# Side-chain preferences of a nanobody modelled against a RelE/ParE family toxin

The starting design is a 123-residue nanobody (VHH) that sits on a mostly helical face of a bacterial RelE/ParE family toxin, part of a type II toxin-antitoxin system.

Target sequence: MRFSVLFTREASGQLDRLETTPASAKRLKAVRKTLGLMETNLRHPSLNTHKFSSLNGPNGEEVFESYAENKTPAAFRVFWHYGPSQGKITIIAITPHP

Starting design: EVQLVESGGGLVQPGGSLRLSCAASGFSFSFFGMSWVRQAPGKGLEWVAVISPFGGIIDYVDSVKGRFTISRDNAKKSLYLQMNSLRAEDTAVYYCARAGGLNLRSLSAIDVRGQGTLVTVSS

Computed backbone of the complex, before any changes:
């Protein structure tokens, strides 16, 4: 199932900053690939998606984390929730820690 | 499937203005930086301007700074170039391009390019 991918202001800024950080070239490519996969196949096993219970969306939505890099403590993750409407997901943060 | 379609080119006098538009389809526009590049008659491609996915970062080649403004509308999947104070040396085919690589100020970052729109600056 394909989803429309929305971004919070914080997530938008984080993606823009990856564009200007030369040391983040590999990371930017991985993040873009992860976002593309989330858009087209949100349940793909390579995303390693888990519920992130320490955080909720602004309307109480359950937050999930999906991995853009190999699963390490410093690995960049994409934090997101379903909604605000059917067929949409909202990217909350693109970061190792929210 | 990935398509970039430029429009808004034409003939204009020196000192005049034009606004170029680029309609994008077939990819997730908001995930990518976008750029304008140009090719003057008999010359190679030149990078002109770049904009990050959400517009927080913008840069220009020195020769157009202060005269050209790049912008985008992610809801409309559109990229724009406002060109003011046009000069004869701005005469070129202008291409909308998707930045697939990390060096936004480089032609090597471009992975997809449109067919172009001709801008002629002449008396």
């Amino acid at each position: 199932m394909r989803f429309s991918v929305l971004f919070t202001r914080e997530a938008s800024g984080q993606l823009d900053r990856l564009e200007t950080t030369p040391a983040s070239a590999k990371r930017l490519k991985a993040v873009r690939k992860t976002l593309g996969l989330m858009e087209t196949n949100l349940r793909h096993p390579s995303l390693n998606t888990h519920k992130f219970s320490s955080l909720n969306g602004p309307n109480g939505e359950e937050v999930f984390e999906s991995y853009a890099e190999n699963k390490t403590p410093a690995a960049f993750r994409v934090f997101w929730h379903y909604g605000p409407s059917q067929g949409k997901i909202t990217i909350i943060a693109i970061t190792p820690h929210p | 499937e990935v398509q970039l379609v430029e429009s808004g080119g034409g003939l204009v006098q020196p000192g005049g203005s034009l606004r170029l538009s680029c309609a994008a389809s077939g990819f997730s526009f908001s995930f990518f930086g976008m750029s304008w590049v140009r090719q003057a008659p008999g010359k190679g491609l030149e990078w002109v301007a770049v904009i990050s996915p959400f517009g927080g970062i913008i840069d220009y080649v020195d020769s157009v700074k202060g005269r050209f403004t790049i912008s985008r509308d992610n809801a409309k999947k559109s990229l724009y170039l406002q060109m003011n104070s046009l000069r004869a040396e701005d005469t070129a085919v202008y291409y909308c391009a998707r930045a697939g690589g990390l060096n936004l100020r480089s032609l090597s970052a471009i992975d997809v390019r449109g067919q172009g729109t001709l801008v002629t600056v002449s008396s």

Numbering runs sequentially along each chain, not by an antibody scheme. The binder's CDR1 lies against target V5, F7, R32, L35 and E39, while CDR2 covers the target helix from S12 to T20. CDR3 reaches target E19, P22, A25 and R32.

All structures and outcomes are computed rather than measured, with each swap's effect inferred from how a structure predictor rates the interface. Every round modifies the template, meaning the best design so far.

## CDR1, CDR2 and the adjoining CDR3 backbone

Round 1 introduces F31T, and predicted affinity decreases sharply. Binder F31 rests against target V5, F7 and L35, and its backbone hydrogen-bonds to target R32. The variant cannot be placed reliably, plausibly because a short, polar threonine leaves this hydrophobic patch uncovered.

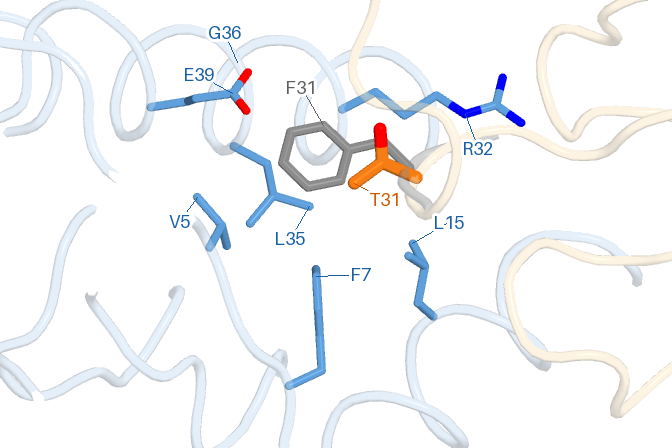
F31T laid onto the template's pose near target V5, F7 and L35, with the old side chain gray, the new one orange and target residues blue. In every panel, a dashed line is a polar contact in that particular model; the text counts only contacts that most of the models share.

P53R, in round 2, is predicted to be very harmful. The CDR2 proline fits against target L15, D16 and E19, whereas arginine yields no dependable pose. Although the nearby acids could complement a positive charge, the site may need proline's compact shape or rigid backbone.

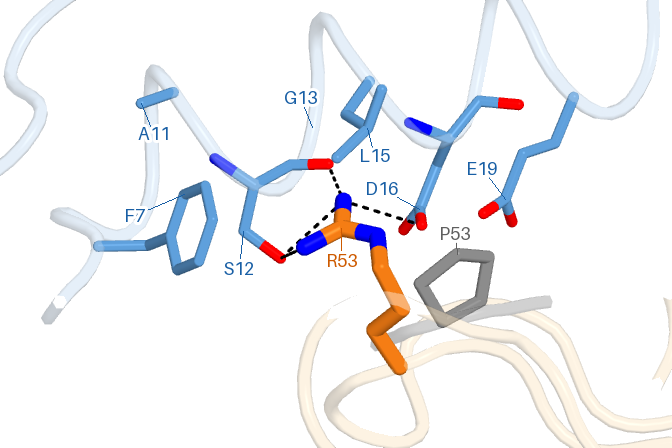
P53R beside target L15, D16 and E19.

Round 3 combines S52Y+G100Y, with a large decrease in predicted affinity. Binder S52 hydrogen-bonds to target D16 and touches E19, while the backbone of binder G100 bonds to target R32. The variant's position is uncertain. Either tyrosine could crowd a close approach suited to a small residue.

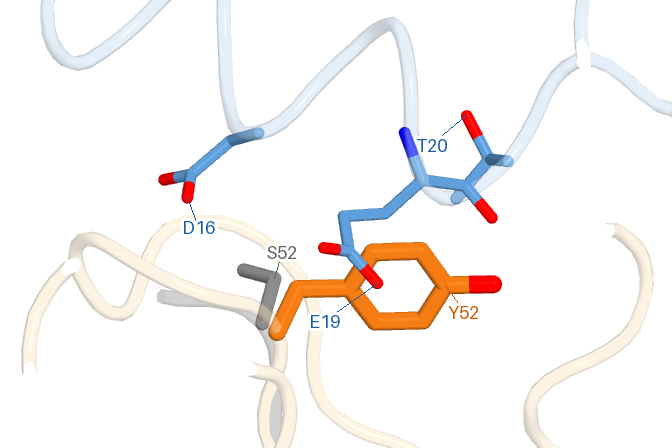
S52Y laid onto the template's pose, with target D16, E19 and T20.

In round 4, F31Y+L102G is predicted to be harmless but no better, so the template stays. Binder Y31 keeps the contacts with target F7, L35 and R32 but loses V5. In CDR3, glycine trades leucine's packing against target P22 and A25 for a hydrogen bond between its backbone and that of target E19. The swaps may each be neutral, or they may offset one another.

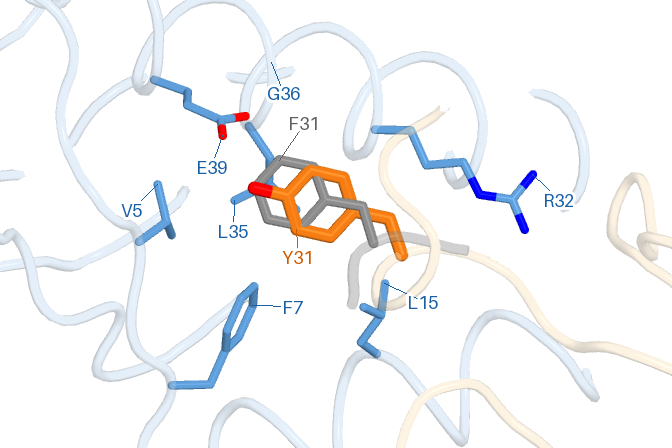
F31Y among target V5, F7, R32 and L35.

With F32H+I57M in round 5, predicted affinity decreases steeply. Binder F32 lies against target R32, and binder I57 against target D16 and T20. Histidine may be a poorer partner for arginine, or flexible methionine a looser fit on the helix, but no reliable structure emerges and the effects cannot be separated.

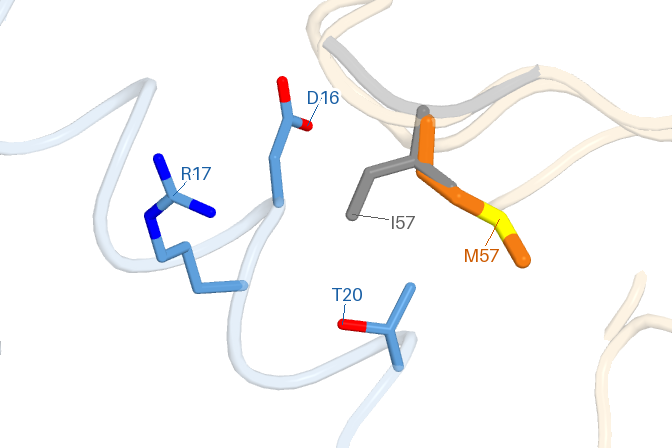
I57M laid onto the template's pose, with target D16, R17 and T20.

Round 6 tests F31Y+F32Y, which is predicted to be harmful. The original rings cover the target's hydrophobic patch and its R32, and adding a hydroxyl to each leaves the pose unresolved. Since F31Y is tolerated in round 4, F32Y may be responsible, unless L102G masks a cost there.

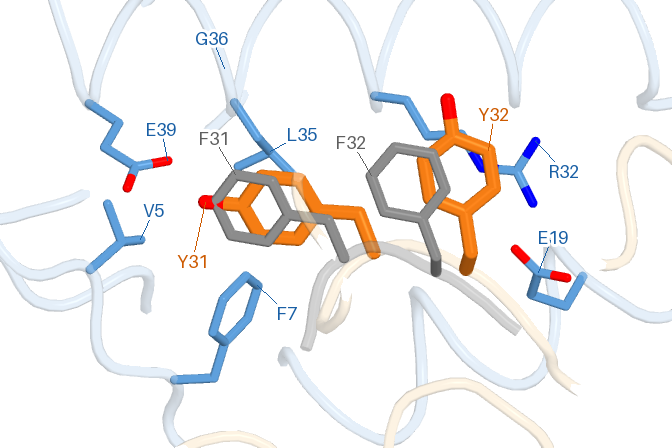
F31Y+F32Y with target V5, F7, R32 and L35.

F31W+F54Q follows in round 7, and predicted affinity decreases. Binder F54 normally nestles against target F7, S12 and L15, with its backbone bonded to target D16. Enlarging one ring while replacing the other with an amide may disturb their shared cover of target F7, though the new contacts cannot be assigned.

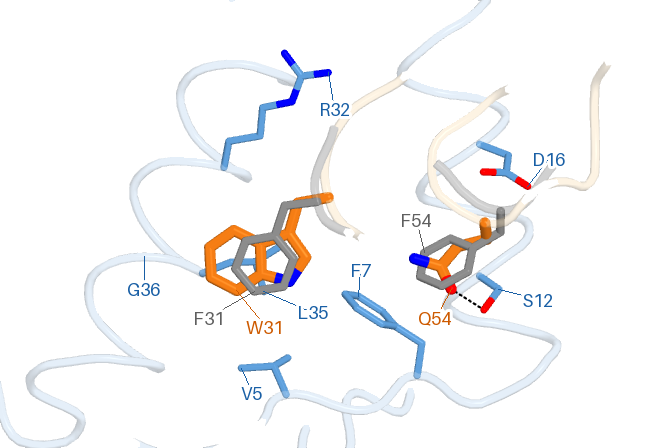
F31W+F54Q with target F7, S12, D16 and L35.

## CDR3 and the aromatic contacts around target F7

Round 8 brings A99L+L102G, and predicted affinity increases greatly, making this variant the template. Binder position 99 keeps its backbone hydrogen bond to target R32. Where binder L102 packs against target P22 and A25, G102 only grazes these residues and E19. The contacts do not explain the gain. Glycine might relieve crowding, or L99 might support the loop, but neither swap is tested alone.

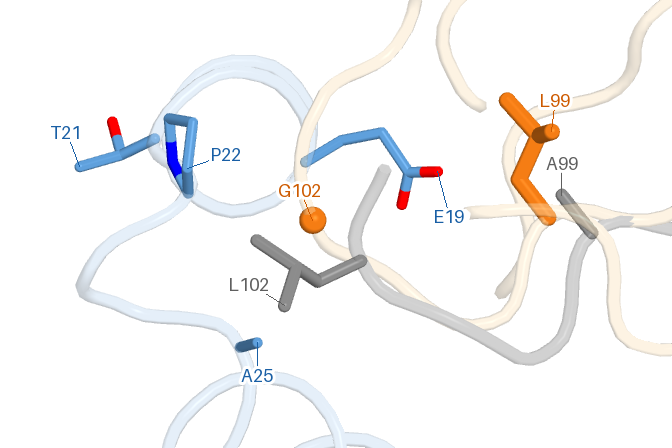
A99L+L102G with target E19, T21, P22 and A25.

In round 9, F31Y+L99F is predicted to be strongly harmful. Both binder positions offer backbone hydrogen bonds to target R32 in the template, and the variant has no trustworthy placement. Round 4 tolerates Y31 alongside G102, which suggests that the ring at 99, or the combination, is the difficulty.

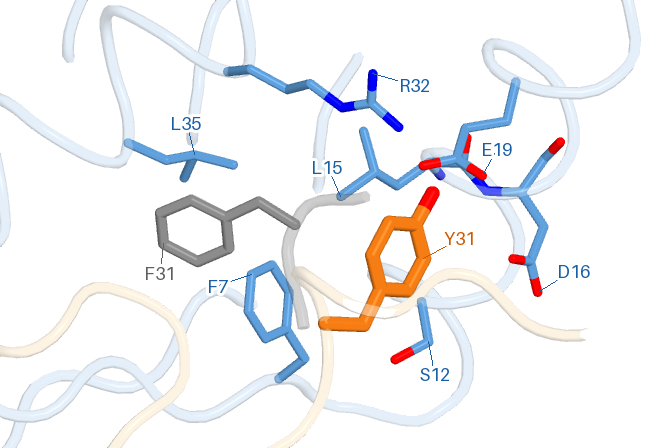
F31Y with target F7, L15, R32 and L35.

Round 10 pairs F31L+G100P, and predicted affinity decreases markedly. Binder L31 touches target R32 and L35 but no longer reaches V5 or F7. Both swapped positions keep their backbone bonds to target R32, binder F54 gains packing against target D16, and binder G102 bonds to the backbone of target E19. Lost hydrophobic cover or proline's constraint on CDR3 may outweigh these additions.

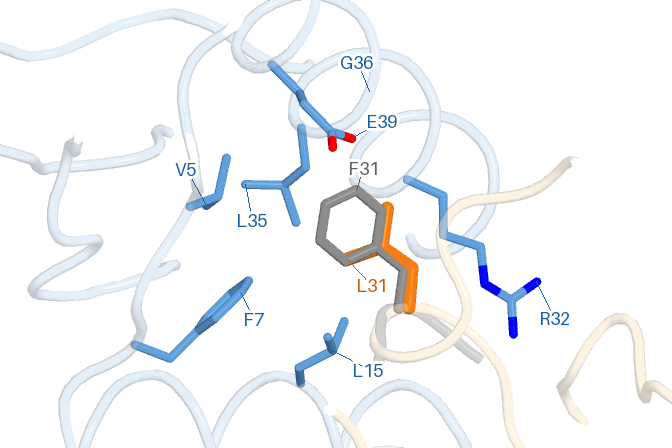
F31L among target V5, F7, R32 and L35.

The single swap F54L, in round 11, causes a large decrease in predicted affinity. Like phenylalanine, leucine meets target F7, S12 and L15 and keeps the backbone bond to target D16. The unchanged partners leave the loss unexplained, although a branched side chain may fit them less well than a flat ring.

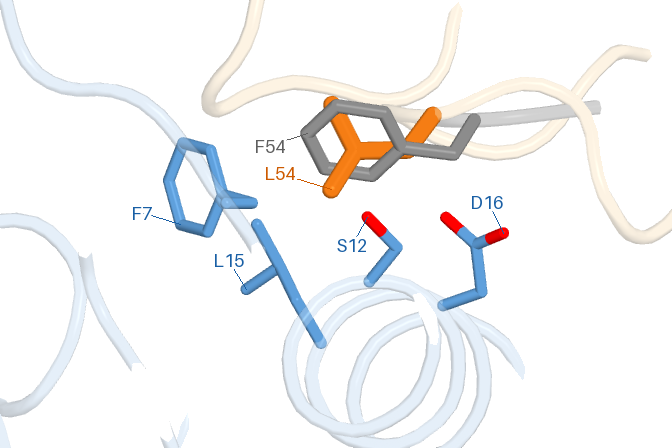
F54L against target F7, S12, L15 and D16.

For F54Y+G102A in round 12, the predicted effect is severely harmful, and the binder's placement becomes uncertain. Tyrosine adds a hydroxyl to the ring that meets target F7 and L15, while alanine adds a methyl where glycine skims target E19, P22 and A25. Either addition could be hard to accommodate.

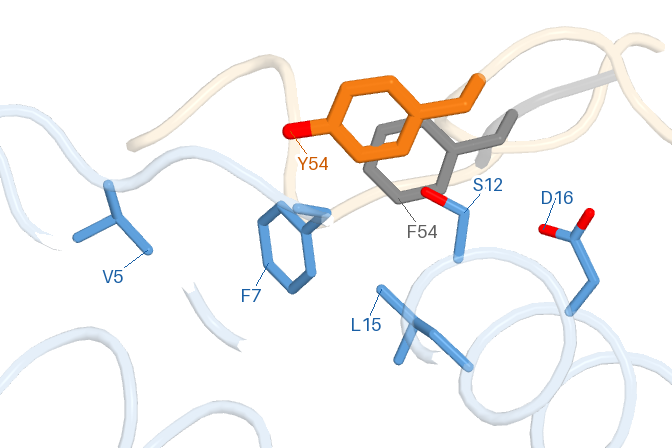
F54Y with target V5, F7, S12 and L15.

Round 13 makes G102V alone, and predicted affinity decreases substantially. Valine packs against target T21, P22 and A25, where glycine makes little contact. More contact is therefore no guarantee of improvement. CDR3 may need glycine's small size or backbone freedom to pass this part of the target.

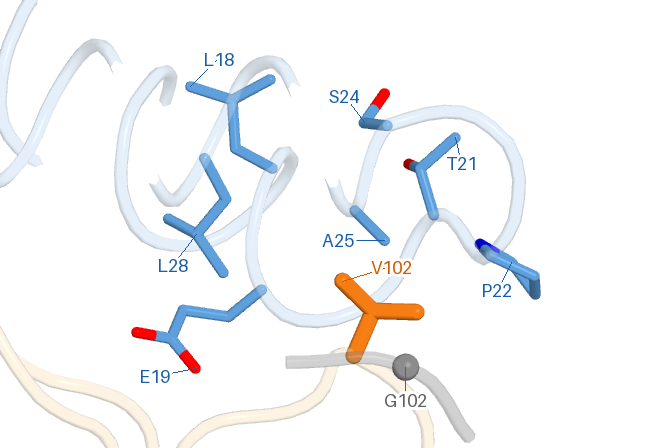
G102V beside target T21, P22 and A25.

F54A, in round 14, is predicted to be harmful. Alanine retains contact with target S12 and the backbone bond to D16, but gives up F7 and L15. The penalty is smaller than for leucine, so hydrophobic bulk alone cannot account for the ranking. An ill-fitting side chain may cost more here than a gap.

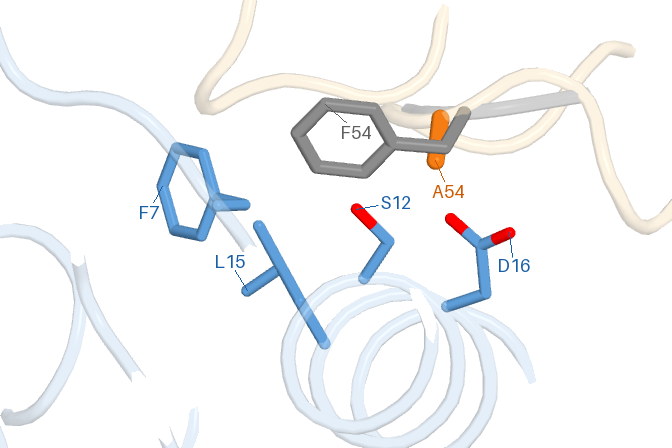
F54A with target F7, S12, L15 and D16.

## The target's acidic residues and their neighbours

Round 15 introduces S28I, with a steep decrease in predicted affinity. The CDR1 serine hydrogen-bonds to target E39, and the variant finds no convincing pose. Isoleucine has no hydroxyl, so the likely cost is replacing a polar partner of the carboxylate with a bulky hydrocarbon.

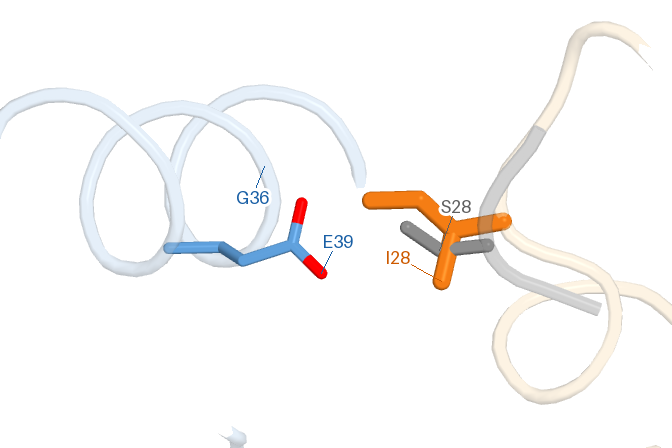
S28I near target G36 and E39.

Under F31R+F54M in round 16, predicted affinity decreases and the binder adopts a different pose. Binder R31 leaves target V5 and L35, forming salt bridges with D16 and E19, hydrogen-bonding to S12 and touching F7 and L15. Binder M54 moves the opposite way, onto target V5, F7, L35, G36 and E39. The positions roughly exchange sites, and the new charge pairing apparently fails to make up for the aromatic arrangement.

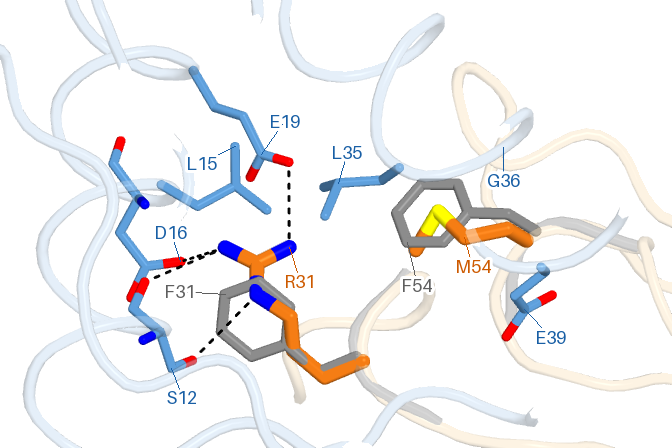
F31R+F54M with the old binder laid onto the new pose, showing target S12, D16, E19, L35 and E39.

Round 17 applies F31I+G56K, predicted to be highly harmful. The pair removes the ring facing target V5, F7 and L35 and adds a long side chain where the binder's backbone bonds to target D16. Poorer packing or a distorted CDR2 turn could be responsible, but the modelled complex is too uncertain to tell.

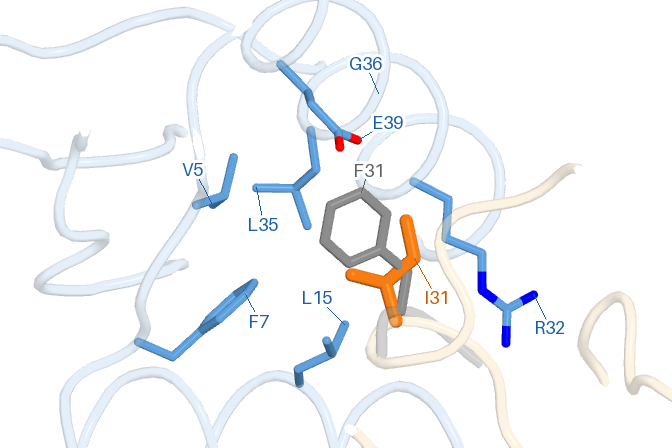
F31I among target V5, F7, R32 and L35.

L104R, in round 18, is predicted to be very helpful and is carried into the template. Leucine at this CDR3 position rests against target E19 and T20. Arginine keeps the T20 contact and forms a salt bridge with E19, so charge complementarity probably drives the gain. Elsewhere, binder I57 picks up target R17, and binder G33 loses a backbone hydrogen bond to target E19.

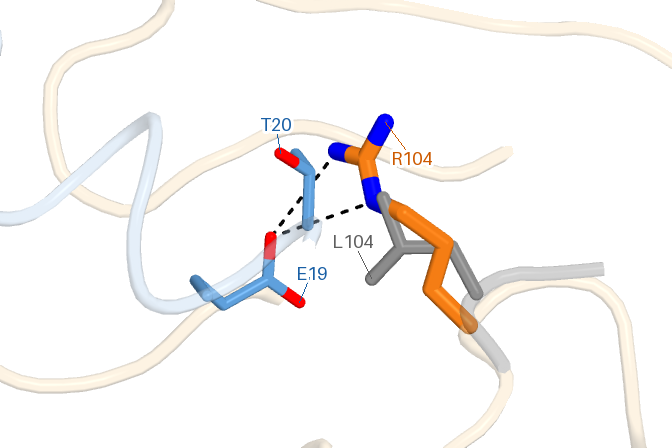
L104R beside target E19 and T20.

Round 19 tests F31M+S52R, and predicted affinity decreases sharply. In the template, binder F31 touches target V5, F7, R32 and L35, and binder S52 hydrogen-bonds to target D16. The variant has no well-defined pose. Arginine may be too large for the serine's place despite the nearby acid, and methionine may substitute poorly for the ring.

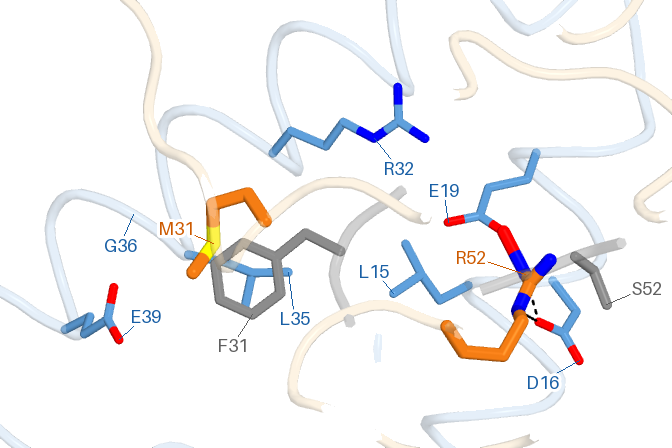
F31M+S52R with target D16, E19, R32 and L35.

## The whole interface

The best design is the round 18 template, which carries A99L+L102G+L104R. Its predicted affinity is far higher than that of the start, and its interface is modelled with confidence.

Final design: EVQLVESGGGLVQPGGSLRLSCAASGFSFSFFGMSWVRQAPGKGLEWVAVISPFGGIIDYVDSVKGRFTISRDNAKKSLYLQMNSLRAEDTAVYYCARLGGGNRRSLSAIDVRGQGTLVTVSS

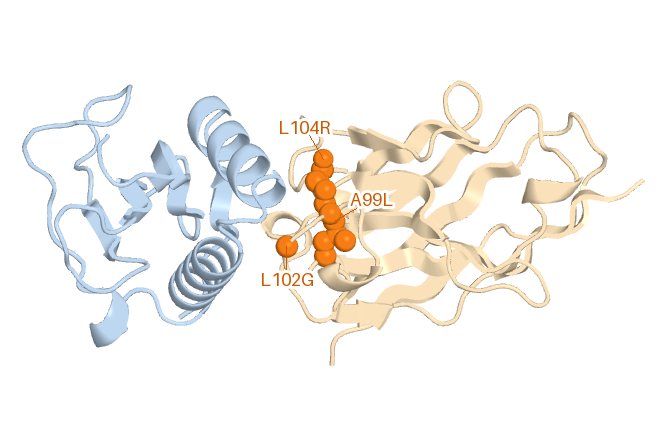
The final complex, with the target pale blue, the binder pale orange and the side chains changed by A99L+L102G+L104R as orange spheres.

The predictions favor phenylalanine at binder positions 31 and 54, covering the hydrophobic surface of target V5, F7, L15 and L35. Tyrosine at 31 is tolerated in one pairing, but no tested replacement at 54 is. Single swaps also support a compact proline at 53 against the target helix and a small hydrogen-bonding residue at 28 facing target E39. Binder S52, G56 and I57 around target D16, and binder F32 and G100 at target R32, appear worth keeping, although that evidence comes only from paired swaps.

In CDR3, the predictions favor leucine at 99 together with glycine at 102, and a long, positive side chain at 104 to pair with target E19. They argue against adding bulk at 102 merely to gain contact, and against enlarging the small residues that approach the target closely. A nearby acid is not sufficient reason for a positive charge: every variant with arginine or lysine at binder position 31, 52, 53 or 56 has lower predicted affinity than its template.